Variants of a minibinder against methylated-DNA--protein-cysteine methyltransferase

Our target was methylated-DNA--protein-cysteine methyltransferase, with this sequence: MRLFFKYMPSPVGVLRLVAHDQALVAVLWENENPKRVRLAELVEQNQHPILLETEKQLSEYFSAKRQIFDLPLDFAGTDFQKQVWQALLQIPFGETRSYKDIALQIGNVKAVRAVGAANGKNPISIIAPCHRVVGANGKLVGFAGGLDNKDILLKLEKIAD

The starting design was a minibinder of 93 residues: LSPEERAELERLLREAEDEADRRFFELIERVLKSESDEVWDKLDEADDALDVWLKSEDLEEYVRDFLAWAAAIDELRRAVEEDEARRAASDSQ

In silico complex, binder last:
Amino acid sequence: MRLFFKYMPSPVGVLRLVAHDQALVAVLWENENPKRVRLAELVEQNQHPILLETEKQLSEYFSAKRQIFDLPLDFAGTDFQKQVWQALLQIPFGETRSYKDIALQIGNVKAVRAVGAANGKNPISIIAPCHRVVGANGKLVGFAGGLDNKDILLKLEKIAD
Amino acid sequence: LSPEERAELERLLREAEDEADRRFFELIERVLKSESDEVWDKLDEADDALDVWLKSEDLEEYVRDFLAWAAAIDELRRAVEEDEARRAASDSQ
């Protein structure tokens, strides 16, 4: 499957937006470890319709003009990982969930902490809001964008209160 | 299995599962810092083993698949520790 990308400046660094012909596949951080989200060969395409729409919606989000994304998404991973990432999409803007909350939502309380691992491998950062998942008493796990960027995103979402 | 034997097995499994989950959790932040191909390959193997275990349907499969996941976590731990040792040795030169 051929993958296309474009760069997007943002308050959390230069993002790399990745899509195939039908859906967004990844939103990657500036200092992304290429092993975290394994992708096929990428071709730069700055006029790709899904990438342009993604950039527009992210710009609106960062300007506090959008709280809900309306984009086609395609998650690639294990079944457990996809269950976690799909559950992230249900966390409202301005709210947080614990690892246990997510484990209960997907019906699997045996591996509560494994949710943190799946959260850290989220391929579509921000839009699937991995930053809205927090650990108990300040323990943060599985956030590939770094704690500074997580703090920026959380502050953005609480300012609209 | 007798009711007593089954209850003891289930208790031991729950304890082992909590320990494996704790060990996996403690490794994740260290994995995210690694540039080692082996570390990331072992994480992928642990993720795959987890998915197999969560889909198991009978007791024999459940135990076998859990033990495979626990073993994959231990292999990941070893790879992480070796990577960190290599980086520490490189920094001291």

Every structure and outcome here came from a model's prediction, and none from an experiment.

We begin with D51K, in the binder's second helix. The aspartate lay against the target's T78 and D79 and hydrogen-bonded to the backbone of D79 and F80, although D79 shared its negative charge. Computed binding went down sharply, and the starting design remained the parent. The mutant could not be placed reliably on the target. Those backbone bonds probably mattered more than relieving the repulsion.

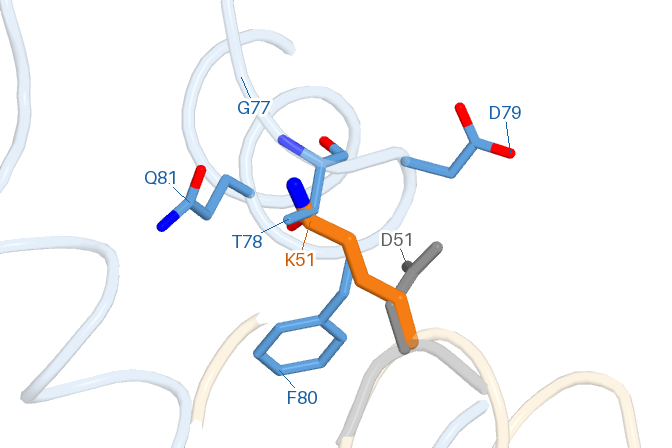
D51K laid onto the parent's pose, with the old side chain gray, the new one orange, and target residues including T78, D79 and F80 blue. Dashes in these pictures mark polar contacts in a single prediction; the text goes by what most predictions agree on, which may be fewer bonds.

In the first helix, F25Y added a hydroxyl to a ring that rested on the target's Y99, R113 and V141. Predicted affinity was higher, and this mutant became the parent. The tyrosine kept the same neighbors, while the binder's D21 gained a hydrogen bond to the backbone of target V112. The helix may have settled a little differently.

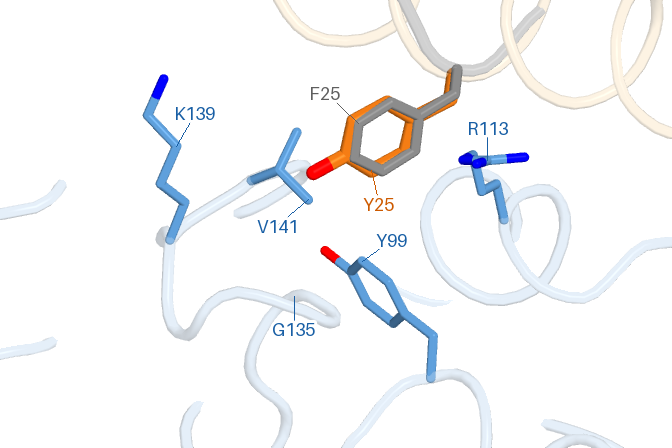
F25Y beside target residues Y99, R113 and V141.

That brings us to D21L. The aspartate touched the target's A111, formed a salt bridge with R113, and hydrogen-bonded to the backbone of V112, R113 and A114. The replacement was predicted to weaken binding greatly and was dropped. Leucine only leaned on R113, and the binder's D18, L54 and Y62 lost contacts too. An aspartate can cap the exposed amides where a target helix begins, and losing that cap was the likely cost.

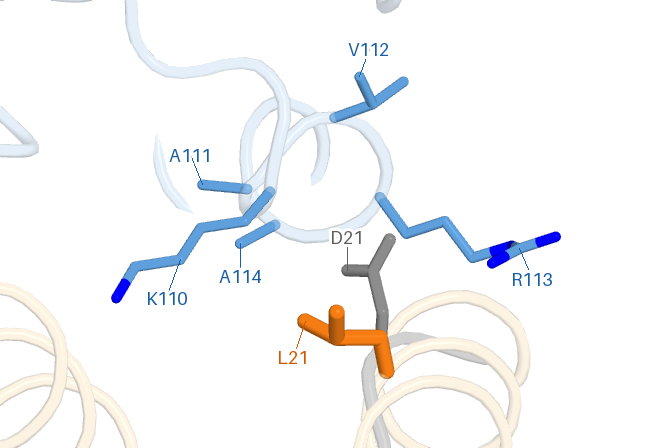
D21L with the target stretch from K110 to A114.

Y62G removed a ring in the binder's third helix that lay against the target's K110. Computed binding went up, so the glycine was carried forward alongside Y25. It made no lasting target contact, but new hydrogen bonds linked binder E29 to the backbone of target G142, and the backbone of binder L32 to target N33. Any benefit seemed indirect, since the local contacts did not explain it.

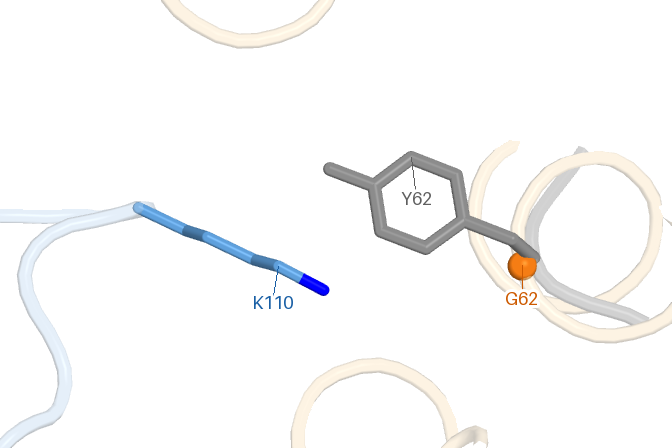
Y62G next to target residue K110.

With D51T, a small, neutral, polar residue replaced the aspartate that bonded to the backbone of the target's D79 and F80. Predicted affinity was far lower, and the parent stayed. No dependable bound arrangement emerged. Threonine branches close to the main chain, and its hydroxyl presumably could not reach where the aspartate's oxygens had been.

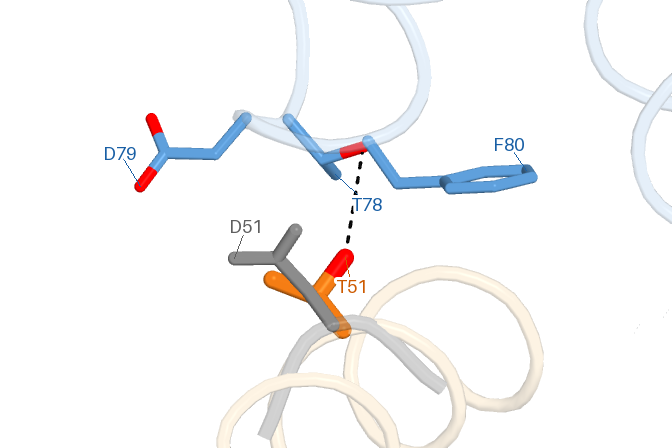
D51T near target residues T78, D79 and F80.

Earlier in the second helix, W40E exchanged a tryptophan resting on the target's K35 and R36 for an acid. Predicted binding was greatly reduced, so the tryptophan stayed. The glutamate touched K35 and formed a salt bridge with target R38, but no longer met R36. An exposed charge pair was apparently a poor substitute for a broad ring lying along these long, basic side chains.

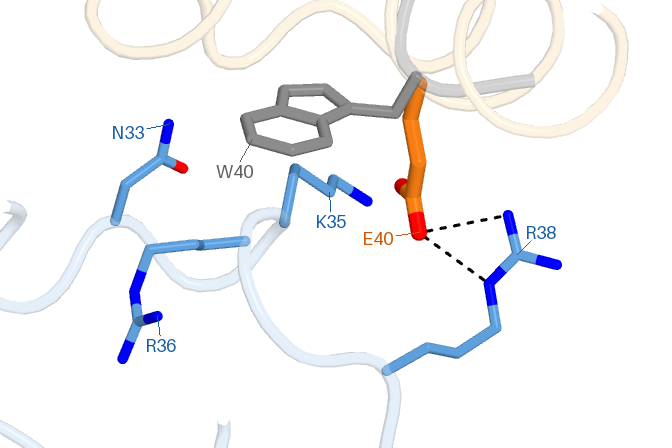
W40E among target residues N33, K35, R36 and R38.

K55N shortened and neutralized a second-helix lysine that lay against the target's D79 in a salt bridge. Computed binding went down steeply, and the mutant was set aside. Asparagine only grazed D79, and the bond from binder E29 to target G142 disappeared. The lysine's reach and charge probably both helped, perhaps also by offsetting the repulsion between binder D51 and target D79.

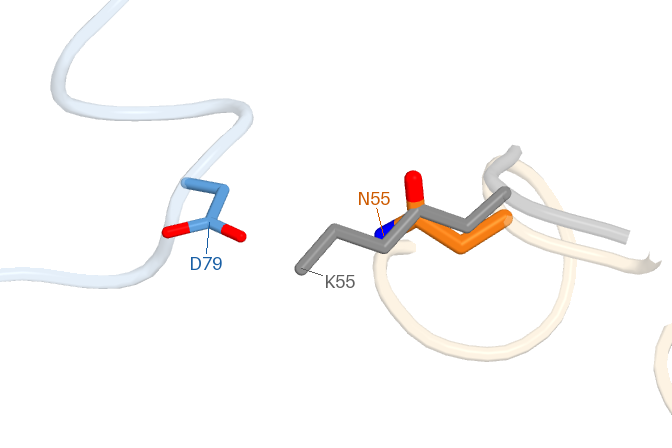
K55N opposite target residue D79.

Then came D51R, at the aspartate that sat on the target's T78 and held the backbone of D79 and F80. This was predicted to weaken binding severely, and it was not kept. The binder's placement became uncertain. Arginine could in principle pair with D79, but it cannot accept hydrogen bonds from backbone amides, which seemed to be the job here.

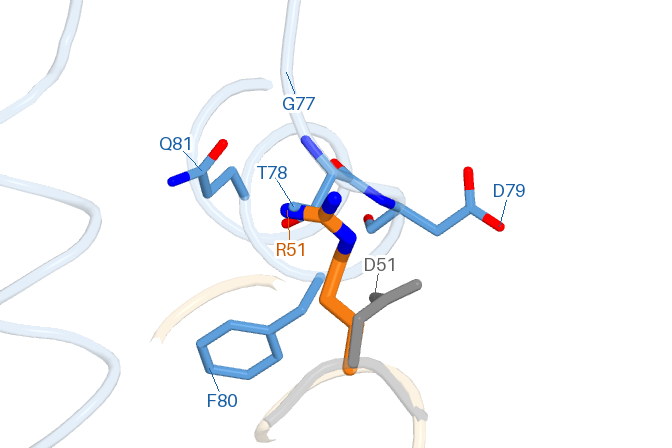
D51R laid onto the parent's pose near target residues T78, D79 and F80.

D41Q took the charge from a second-helix residue that formed a salt bridge with the target's R38. Predicted binding was essentially unchanged, and the parent was retained. Glutamine found no steady partner on the target, which suggested that this salt bridge had contributed little.

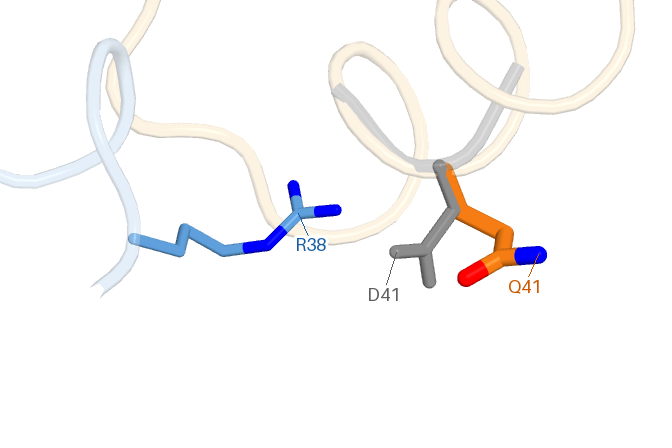
D41Q with target residue R38.

Back in the first helix, I28F put a ring in place of an isoleucine that touched only the target's A117. Predicted affinity was much higher, making this mutant the new parent. Phenylalanine reached across A117, G120 and K121, and binder Y25 now met target G116 and A117, although binder E29 lost its bond to G142. Glycine and alanine leave a shallow patch on a helix, and the ring probably covered it more fully.

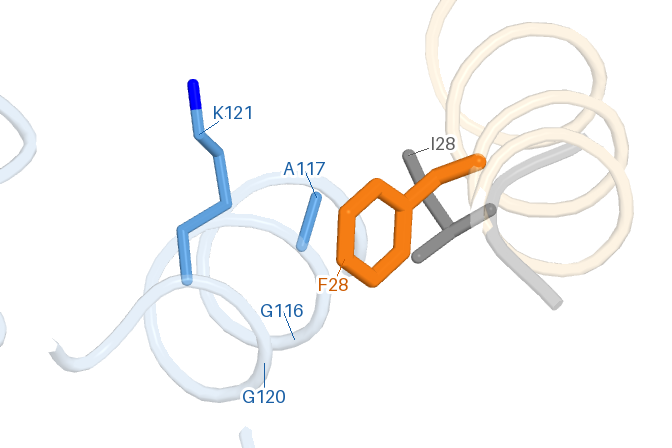
I28F against target residues G116, A117, G120 and K121.

F28W enlarged that ring where it lay over the target's A117, G120 and K121. Computed binding stayed about level, so phenylalanine remained. Tryptophan touched the same residues, while binder Y25 lost contact with A117. The extra bulk appeared to fit without adding anything useful.

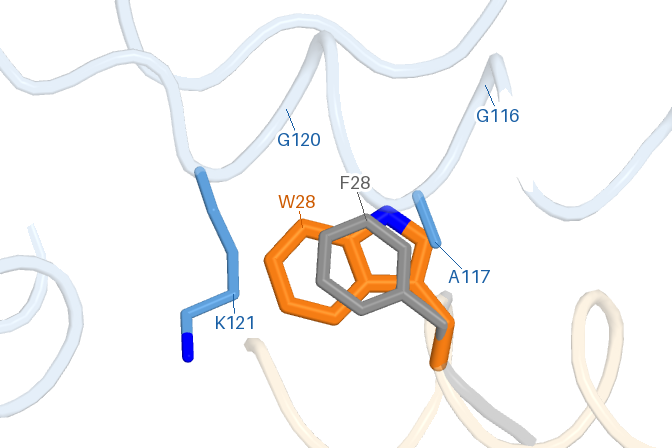
F28W against target residues G116, A117, G120 and K121.

L32S trimmed a leucine near the end of the first helix. In this parent, its side chain rested on the target's R36 and its backbone hydrogen-bonded to N33. Predicted affinity hardly moved, and the replacement was not adopted. Serine kept the backbone bond and gave up R36, so that side-chain contact seemed dispensable.

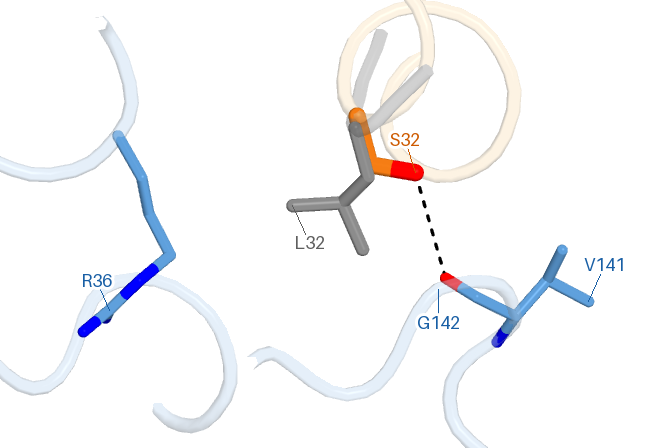
L32S near target residues R36, V141 and G142.

F28V placed a small, branched side chain where the ring spanned the target's A117, G120 and K121. Predicted binding was reduced, and the parent stood. Valine reached only A117, and binder Y25 lost its own contact with that residue. Like the original isoleucine, valine probably left too much of the patch uncovered.

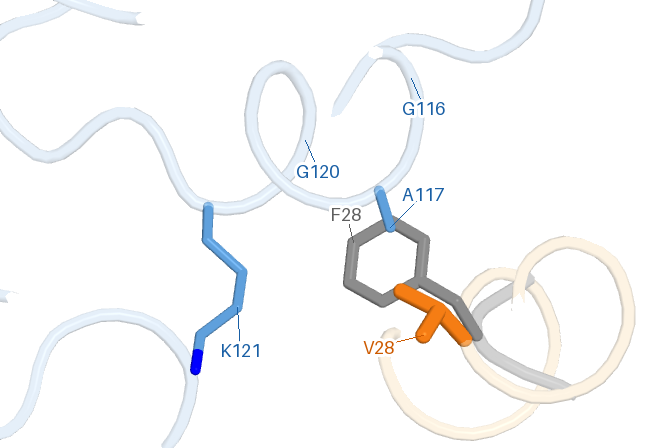
F28V against target residues G116, A117, G120 and K121.

D51N swapped in an amide for the acid that touched the target's T78 and D79 and bonded to the backbone of D79 and F80. Predicted binding was about the same, and the parent kept its aspartate. Asparagine preserved the backbone bonds and the contact with T78. Set beside lysine, threonine and arginine, it suggested that shape and hydrogen-bond geometry mattered here more than negative charge.

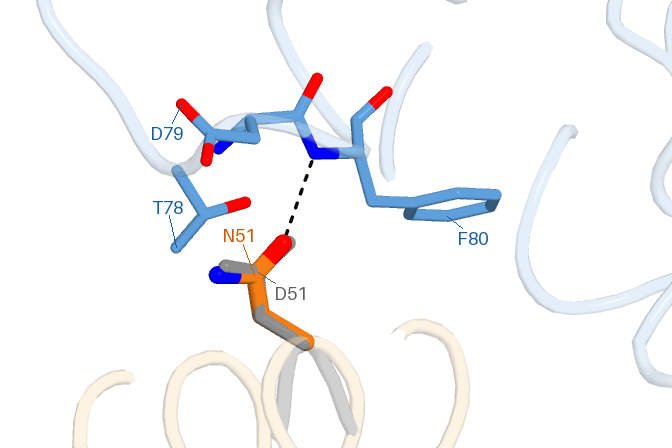
D51N near target residues T78, D79 and F80.

E15L changed a first-helix glutamate that had no persistent contact with the target. There was little change in computed binding, and the parent carried on. Leucine found no partner either, presumably because the position lay outside the interface.

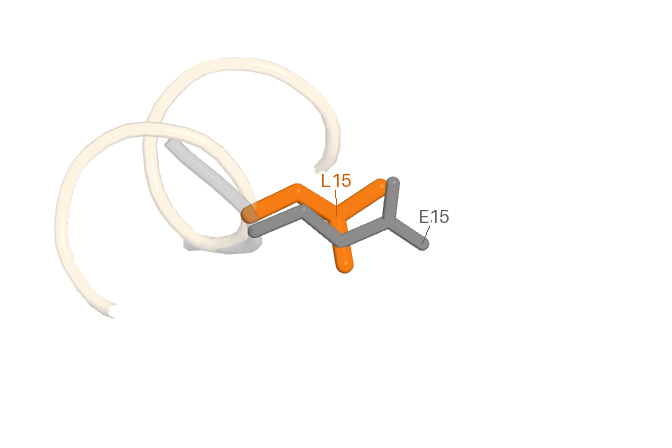
E15L, with no target residue close enough to be drawn.

L32N introduced a polar amide at the leucine that touched the target's R36 and bonded through its backbone to N33. Predicted affinity was much as before, so leucine stayed. The backbone bond survived, the R36 contact went, and binder D37 gained a salt bridge with target R38. As with serine, the side chain's identity appeared to matter little.

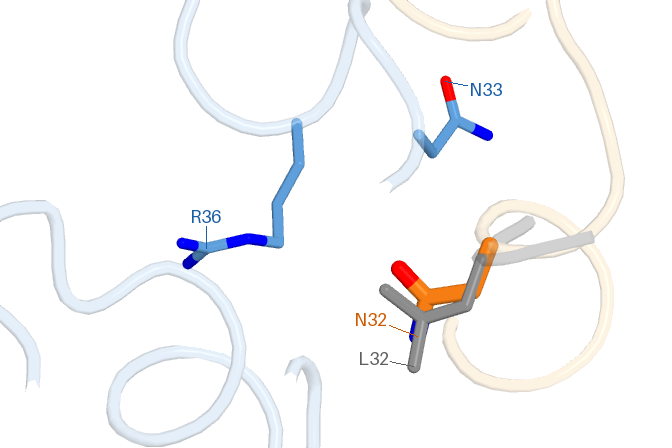
L32N beside target residues N33 and R36.

F28Y added a hydroxyl to the ring covering the target's A117, G120 and K121. This left predicted binding roughly unchanged, and phenylalanine was kept. Tyrosine met A117 and K121, though not G120. All the aromatic residues tried here reached K121, which may be what set them apart from isoleucine and valine.

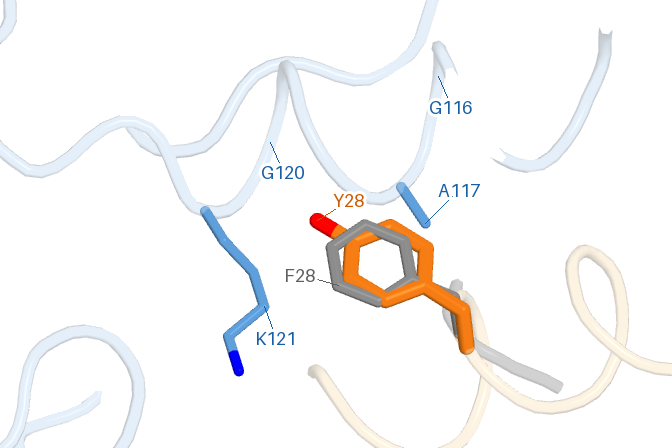
F28Y against target residues G116, A117, G120 and K121.

D21I put a branched hydrocarbon in place of the aspartate that touched the target's A111 and R113 and bonded to the backbone from V112 to A114. Computed binding went down a long way, and the parent was retained. Isoleucine touched only R113. Nearby, binder Y25 traded its hydrogen bond to target Y99 for bonds to the backbone of R113 and G116, binder F28 reached target G142, and binder R22 and F24 lost contacts. As with leucine, the missing helix cap was the likely cause.

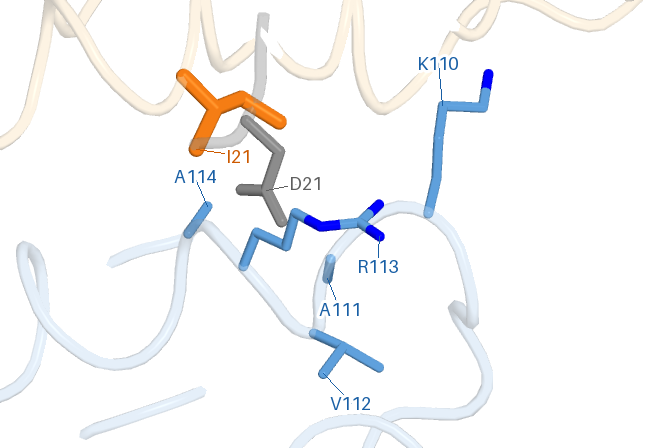
D21I with the target stretch from K110 to A114.

The best design overall was therefore F25Y/I28F/Y62G, with far higher predicted affinity than the start: LSPEERAELERLLREAEDEADRRFYELFERVLKSESDEVWDKLDEADDALDVWLKSEDLEEGVRDFLAWAAAIDELRRAVEEDEARRAASDSQ

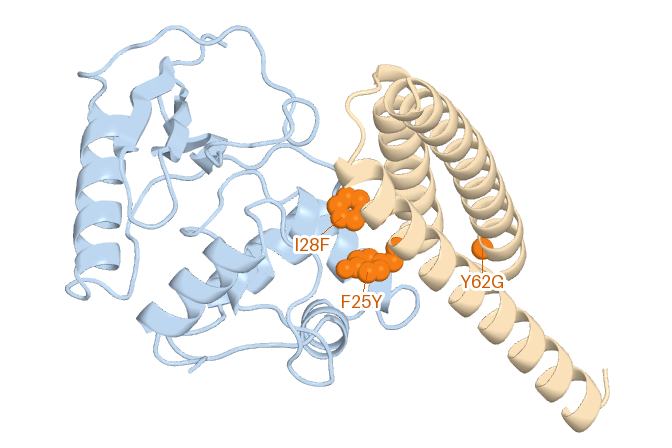
The whole final complex, with the target pale blue, the binder pale orange, and the side chains that differ from the start as orange spheres.

So what did this target want from a binder? The predictions favored short hydrogen-bond acceptors facing its exposed backbone: aspartate at binder position 21, and aspartate or asparagine at 51. They favored aromatic side chains too, with tyrosine at 25, a ring at 28 over the target's A117 and K121, and tryptophan at 40 against its basic loop. Lysine at 55 suited the target's D79, and glycine was preferred to tyrosine at 62 for reasons that remained unclear. Binder positions 15, 32 and 41 tolerated the replacements tried.

The predictions argued against hydrophobic residues at 21, long basic residues or threonine at 51, and small branched residues at 28. They also argued against giving up the lysine at 55, or trading the ring at 40 for a salt bridge.